The target is a putative acyl-CoA N-acyltransferase from Vibrio, or possibly one domain of it. Its binding site is mostly helical, mixing nonpolar and charged side chains, with loops and a strand at the edges.

Target sequence: MHISVDDSIHTARLELRLINNDHLNEFCELVCHSKSLHQWVDWCHPAFTQQDGYDFLIANRINWLKSLSYGFGVFFKDSDELVGMVALTERYYSFNMGTIGYWLGDAHQGKGYAGEALIGLCSFCFEEIGLTRLEIVCDTDNIASHTVARKIGAIEEGLARNRFIHADQVKDGLVFSLIPSDLT

The starting design, a 68-residue minibinder: MTRAEQERERWRQGRPYFKSLIDRLRWEIEDLEDELENGDFSEGDRAEMREVIAILKEYLAEAERAAQ

Predicted structure:
């Protein structure tokens, strides 16, 4: 099943949609100025350039068109300001499941936006895509991400040994999951 | 073959390994052009594909000039 580049997800305060090139500068500023992203998000490093941002957004658009992954920009409905991303980062077609991830700019954390956006994305994945399971895999030290996962009702399933490579180091991950009944 | 079966087969094969940036760009352009010609997409998706193809062609031209 293909999700159109024109599809959007609406929540109480947010619109989730594809980030196009009109938002390149805003995207790059958000990534460069958000120290928490540099710590937890492998491709978000302090030397992130405008060319890096352009390349990232093009790759996201390609993957979307190919139904490989769907990275949604998180926008405020009232100002149209880009504040982060939520994504179906990988699909496992044989098991009808996928992994999801999120990030918010530092100024936008601690206000319930991550949970709101993730619930919107999860509902879309279950209802429109028809997935039966979603996973959130967090670095064991990323307490903020554990808190967000628990707040949206995800169930902690356990430690996944050697689940990530980050900054050329192997790291464990804590696996949280959601199924459709968790959101009804 | 249904669209769902086509998508599963493409996912199963994964992405090709690329020897160079030029090879990667050529593959991506050809793949998107094939999807544009043979795929069942909305006009909005087709417009997006055309825009992405144009951008990748500019990247390719730059990479080819740099390689002489």
């Amino acid at each position: 099943m293909h999700i159109s580049v024109d599809d959007s997800i609406h929540t109480a305060r947010l619109e989730l949609r594809l980030i196009n090139n009109d938002h390149l500068n805003e995207f790059c500023e958000l990534v460069c100025h958000s120290k928490s992203l540099h710590q937890w998000v492998d491709w978000c490093h302090p030397a992130f350039t405008q060319q890096d941002g352009y390349d990232f957004l093009i790759a996201n658009r390609i993957n979307w068109l190919k139904s490989l992954s769907y990275g949604f920009g998180v926008f405020f409905k009232d100002s149209d300001e880009l504040v982060g991303m939520v994504a179906l980062t990988e699909r496992y077609y044989s098991f009808n499941m996928g992994t999801i991830g999120y990030w918010l700019g530092d100024a936008h954390q601690g206000k319930g936006y991550a949970g709101e956006a993730l619930i919107g994305l999860c509902s879309f994945c279950f209802e429109e895509i028809g997935l039966t399971r979603l996973e959130i895999v967090c670095d064991t030290d990323n307490i903020a991400s554990h808190t967000v996962a628990r707040k949206i009702g995800a169930i902690e399933e356990g430690l996944a040994r050697n689940r990530f490579i980050h900054a050329d180091q192997v790291k464990d991950g804590l696996v949280f999951s959601l199924i459709p009944s968790d959101l009804t | 073959m249904t669209r769902a079966e086509q998508e599963r087969e493409r996912w199963r094969q994964g992405r090709p390994y690329f020897k160079s940036l030029i090879d990667r760009l050529r593959w991506e352009i050809e793949d998107l052009e094939d999807e544009l010609e043979n795929g069942d997409f909305s006009e909005g998706d087709r417009a997006e594909m055309r825009e992405v193809i144009a951008i990748l062609k500019e990247y390719l031209a730059e990479a080819e000039r740099a390689a002489q």

All structures and effects on binding here are computational judgments, not measurements. Every change is made in the binder, and each variant is compared with the baseline, the best design so far.

What does Glu51→Lys do in the binder's third helix?

Prediction: The variant binds more weakly and is not carried forward. Glu51 forms a salt bridge with target Arg61, whereas the lysine variant cannot be placed reliably. Setting a positive charge beside arginine probably turns attraction into repulsion.

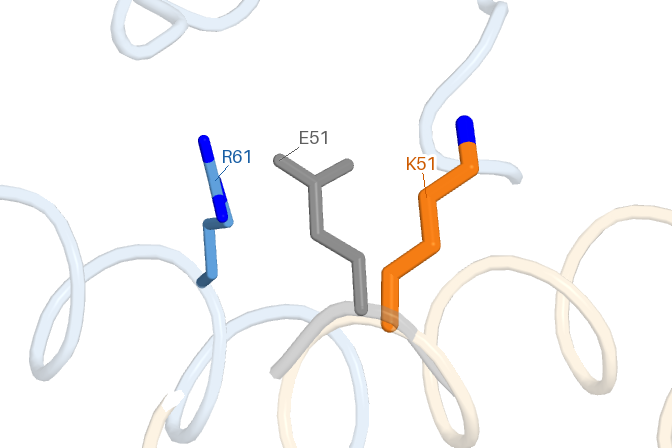
Glu51→Lys beside target Arg61, with the old side chain gray, the new one orange and target residues blue. Only one of the repeated predictions is pictured each time, with dashes for its possible hydrogen bonds; the text counts only contacts that most of the models share.

How does Tyr59→Gln, farther along that helix, compare?

Prediction: It is tolerated, without displacing the baseline. Tyr59 rests against target Tyr54 and hydrogen-bonds to target Gln51 and Asp55. Glutamine only grazes Tyr54 and Asp55, so the tyrosine's contacts appear dispensable here.

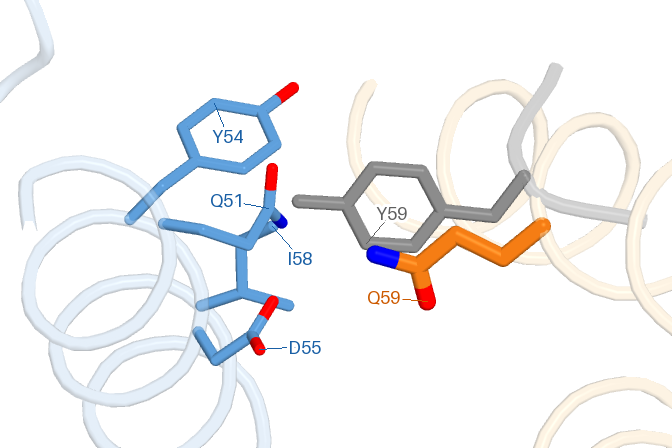
Tyr59→Gln with target Gln51, Tyr54, Asp55 and Ile58.

What follows from pairing Glu7→Met in the first helix with Trp27→Tyr in the second?

Prediction: Binding is about the same, so the baseline stands. Glu7 brushes target Ser67 and Tyr93, and Trp27 brushes target Lys66; neither replacement makes a lasting contact. The binder shifts, its Glu48 packing against target Arg61 and its Tyr59 losing the hydrogen bond to target Gln51.

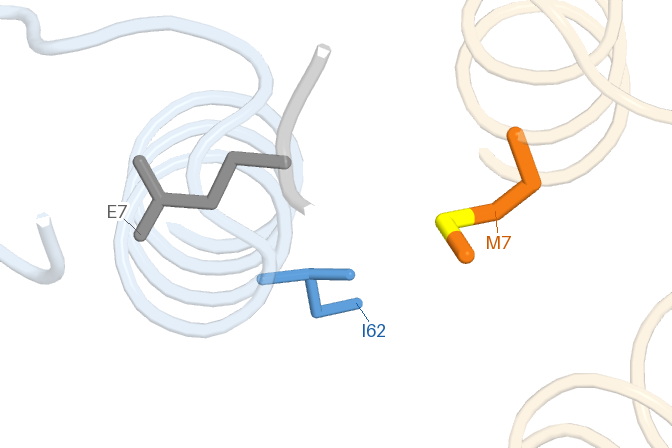
Glu7→Met near target Ile62, with the old binder overlaid on the new pose.

And Glu7→Met alone?

Prediction: This variant binds more tightly and becomes the baseline. Again the binder shifts and loses the bond to target Gln51. Met7 has no consistent contact, leaving the gain unexplained, though the comparison suggests that Trp27→Tyr offsets it.

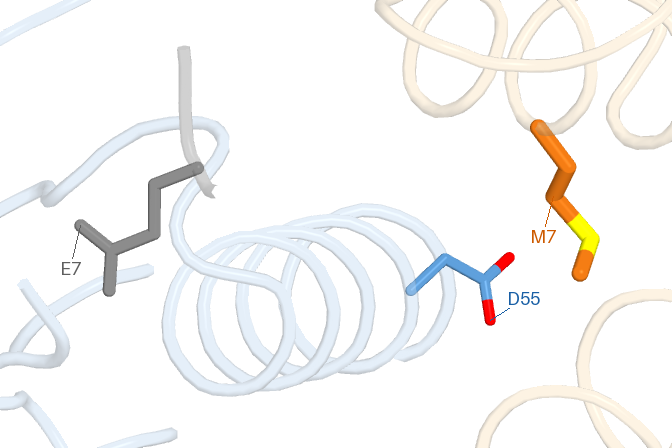
Glu7→Met near target Asp55, with the old binder superimposed on the new pose.

What happens with Arg15→Gly, in a loop, plus Tyr59→Trp?

Prediction: The modelled interaction gets weaker, and both changes are dropped. Arg15 sits near the like charge of target Lys66 but hydrogen-bonds to target Asn63, a bond glycine lacks. Trp59 leans on target Ile58, giving up the tyrosine's contacts with target Tyr54 and Asp55. Binder Leu32 also leaves target Lys66. Either change could be responsible.

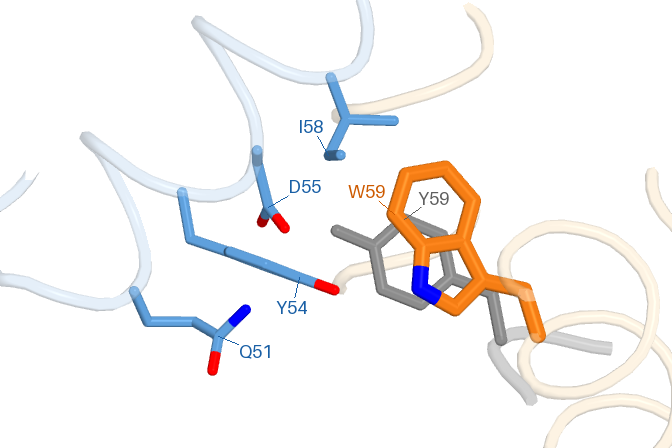
Tyr59→Trp among target Gln51, Tyr54, Asp55 and Ile58.

How does the design respond to Asp31→Trp in the second helix with Phe41→Thr in the following loop?

Prediction: The pair is harmless but offers no gain, and is left behind. Trp31 trades a salt bridge with target Lys66 for packing against both that lysine and target Leu65. Thr41 loses the phenylalanine's contact with target His2. The binder shifts, and its Leu32 leaves Lys66. New nonpolar contact may balance these losses.

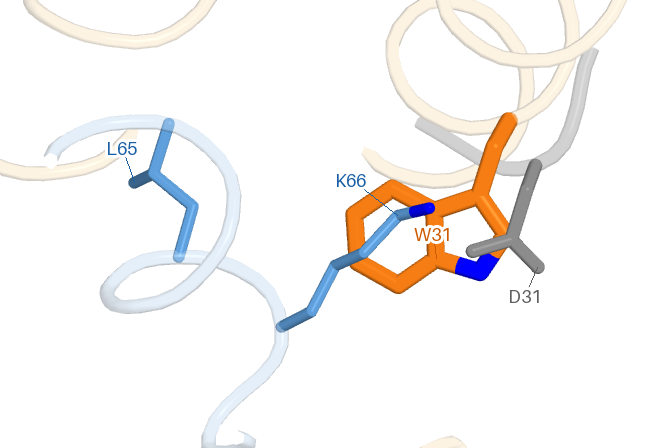
Asp31→Trp beside target Leu65 and Lys66.

Does Ala4→Tyr, early in the first helix, matter?

Prediction: Binding is essentially unchanged, and alanine stays. Neither side chain engages the target consistently, so the added ring seems to have nothing to grip.

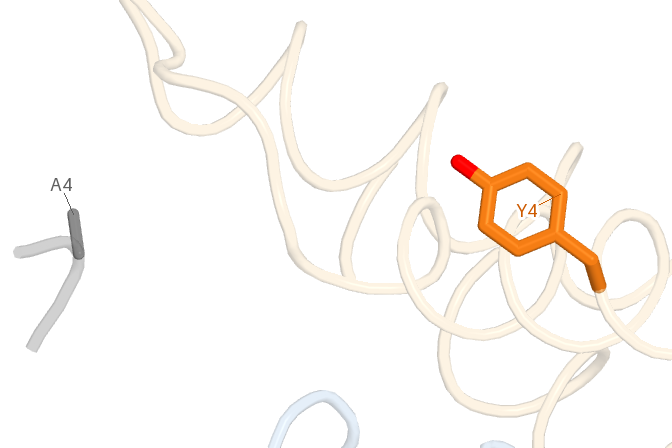
Ala4→Tyr, with the old binder overlaid on the new pose and no target residue near enough to show.

What about Glu35→Ser in the second helix with Ile55→Val in the third?

Prediction: Both are tolerated together, though neither is adopted. Glu35 only skims target Leu65 and Lys66, so serine's lack of contact probably costs little. Valine, smaller but still branched and nonpolar, preserves the isoleucine's packing against target Tyr54 and Ile58.

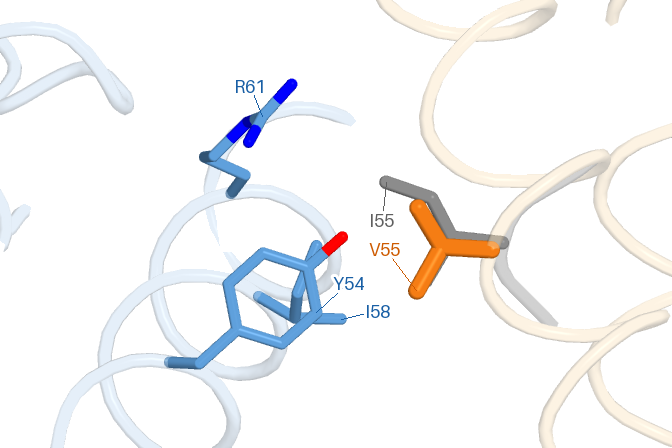
Ile55→Val with target Tyr54, Ile58 and Arg61.

What comes of Trp11→Phe in the first helix alongside Phe41→Tyr?

Prediction: The pair is advantageous and forms the new baseline. Position 11 has no stable contact before or after in this comparison, while Tyr41 lies against target His2 just as phenylalanine does. The contacts do not reveal which change helps, or why.

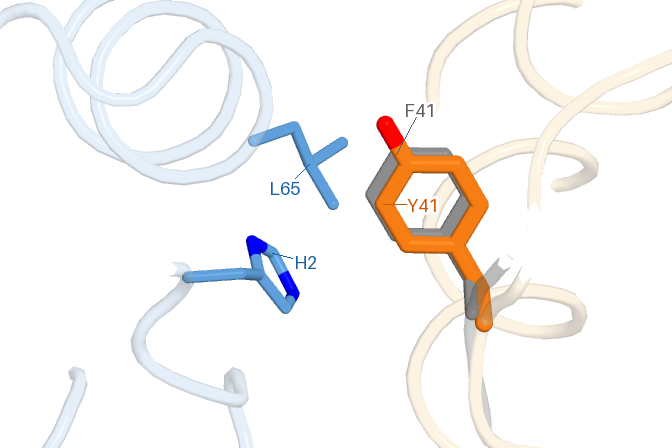
Phe41→Tyr near target His2 and Leu65.

How does Tyr41→Gln fare with Asp45→Leu in the third helix?

Prediction: The variant binds far more weakly and is rejected. Asp45 hydrogen-bonds to target His2, Ser4 and the backbone of Val5, while Tyr41 packs against His2. With both replaced, no dependable pose emerges. Leucine's side chain cannot form hydrogen bonds, a plausible cause, although losing the ring may contribute.

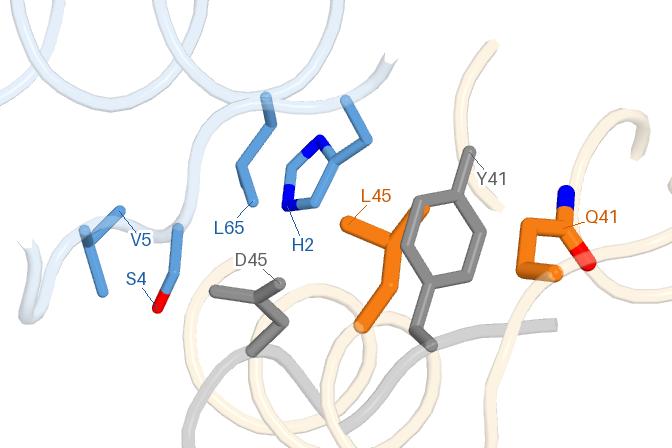
Asp45→Leu and Tyr41→Gln with target His2, Ser4, Val5 and Leu65.

What does Ile55→Val do by itself?

Prediction: It is neutral, and isoleucine remains. Valine again reaches target Tyr54 and Ile58, suggesting that this nonpolar patch does not need isoleucine's extra carbon.

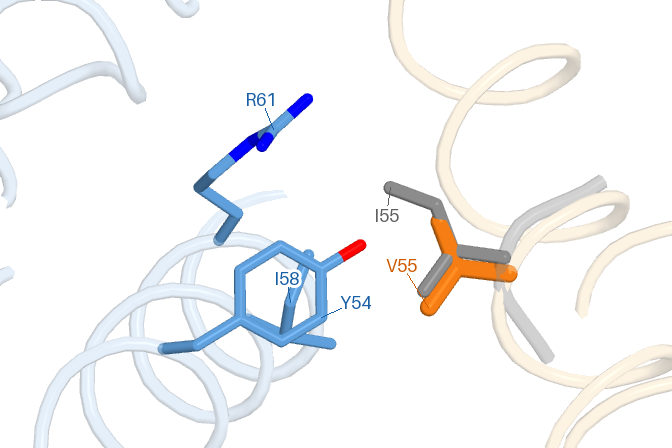
Ile55→Val against target Tyr54 and Ile58, with Arg61 nearby.

What is the effect of Glu35→Met?

Prediction: The modelled interaction gets stronger, and this variant takes over as the baseline. Glu35 has no persistent contact, whereas methionine settles against target Lys66. Its flexible, nonpolar side chain probably suits the lysine's hydrocarbon stem, an opportunity that the short serine tried earlier lacks.

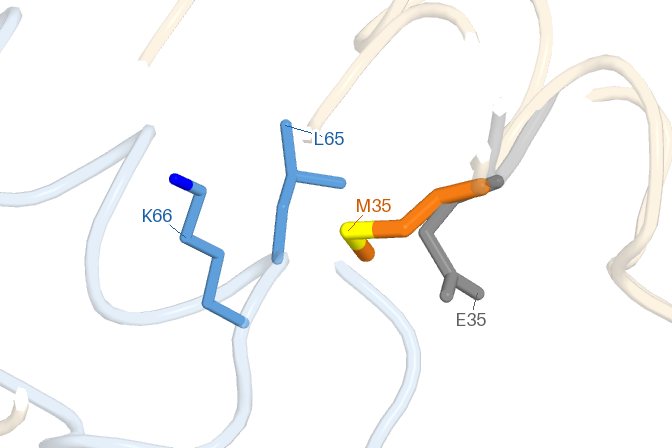
Glu35→Met beside target Leu65 and Lys66.

Where does Asp45→Ser with Tyr59→Phe lead?

Prediction: To a large loss, so the baseline holds. Ser45 keeps the hydrogen bond to the target's Val5 backbone but loses those to His2 and Ser4, although binder Ser42 now bonds to Ser4. Phe59 retains packing on target Tyr54 without the hydroxyl that bonds to target Asp55. Binder Gln13 also loses its bond to the target's Thr89 backbone. Since glutamine is tolerated at 59, position 45 is the likelier cause, though it is not isolated.

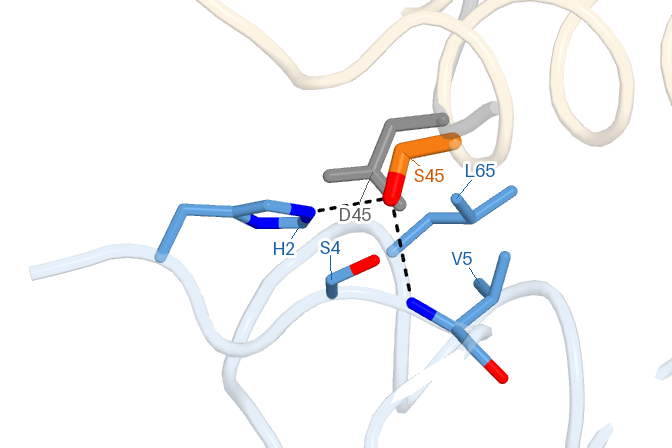
Asp45→Ser with target His2, Ser4, Val5 and Leu65.

What does shortening a third-helix side chain through Glu48→Asp do?

Prediction: It is harmful, and glutamate is retained. Aspartate preserves the salt bridge with target Arg61 and the packing on target Val5, but no longer reaches target Leu65. Binder Val52 loses Leu65 too. Length apparently matters here as well as charge.

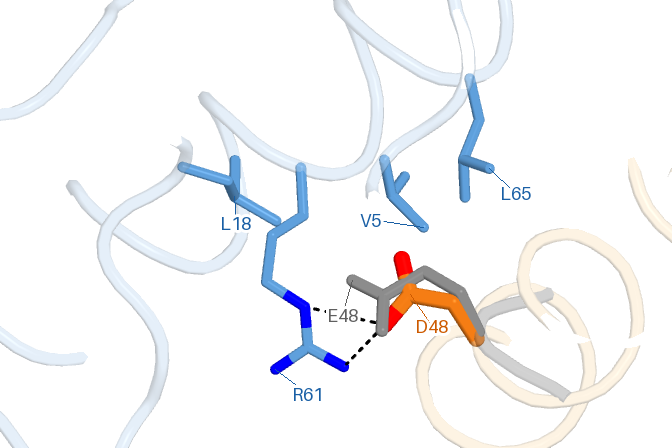
Glu48→Asp among target Val5, Leu18, Arg61 and Leu65.

How do Phe11→Tyr and Asp45→Glu work together?

Prediction: They are severely damaging and are discarded. In this baseline, Phe11 packs against target Ala59 and Ile62; the more polar tyrosine meets target Leu68 instead. Glu45 still hydrogen-bonds to target His2 but merely packs against Ser4 and Val5. Binder Arg3 and Arg10 both lose target Asp55, and new contacts from binder Glu48 and Tyr59 do not compensate. A poorer fit at either changed position could explain this.

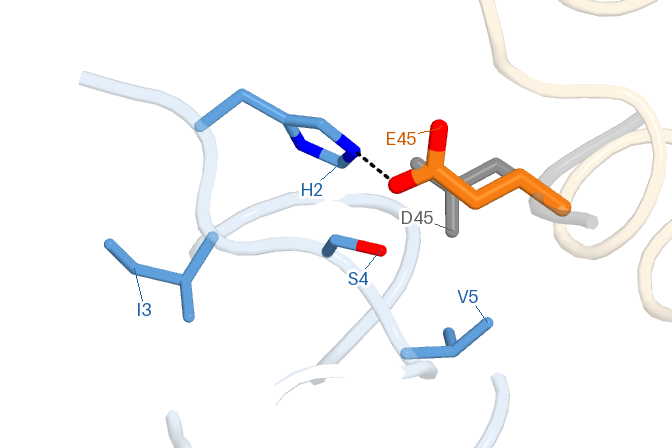
Asp45→Glu with target His2, Ile3, Ser4 and Val5.

The best design overall carries Glu7→Met, Trp11→Phe, Glu35→Met and Phe41→Tyr. It has a confidently modelled interface and is predicted to bind far more tightly than the starting design.

Final sequence: MTRAEQMRERFRQGRPYFKSLIDRLRWEIEDLEDMLENGDYSEGDRAEMREVIAILKEYLAEAERAAQ

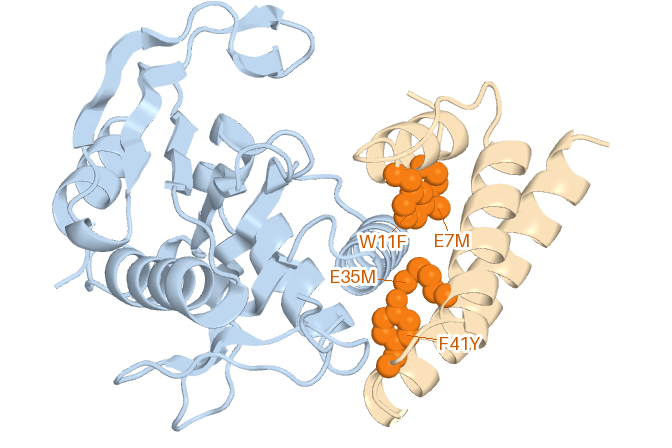
The final complex, with the target pale blue, the binder pale orange and side chains that differ from the start shown as orange spheres.

For this target, the predictions favor acidic binder residues facing Arg61: glutamate at 51, and glutamate at 48, long enough also to reach target Leu65. They favor Asp45 against the target's His2, Ser4 and Val5. Every variant replacing it suffers a large predicted loss, although each carries another change.

The binder's nonpolar Met49, Val52, Ile55 and Leu56 cover target Tyr54, Ile58, Ile62 and Leu65, with valine acceptable at 55. Around target Lys66, the favored arrangement combines charge from binder Glu28 and Asp31 with packing from Leu32 and Met35. Met7 and the pairing of Phe11 with Tyr41 are also preferred, for less clear reasons, while position 59 accepts glutamine.

The predictions argue against lysine at binder position 51, a shorter acid at 48 and, less conclusively, replacing Asp45 or combining Gly15 with Trp59.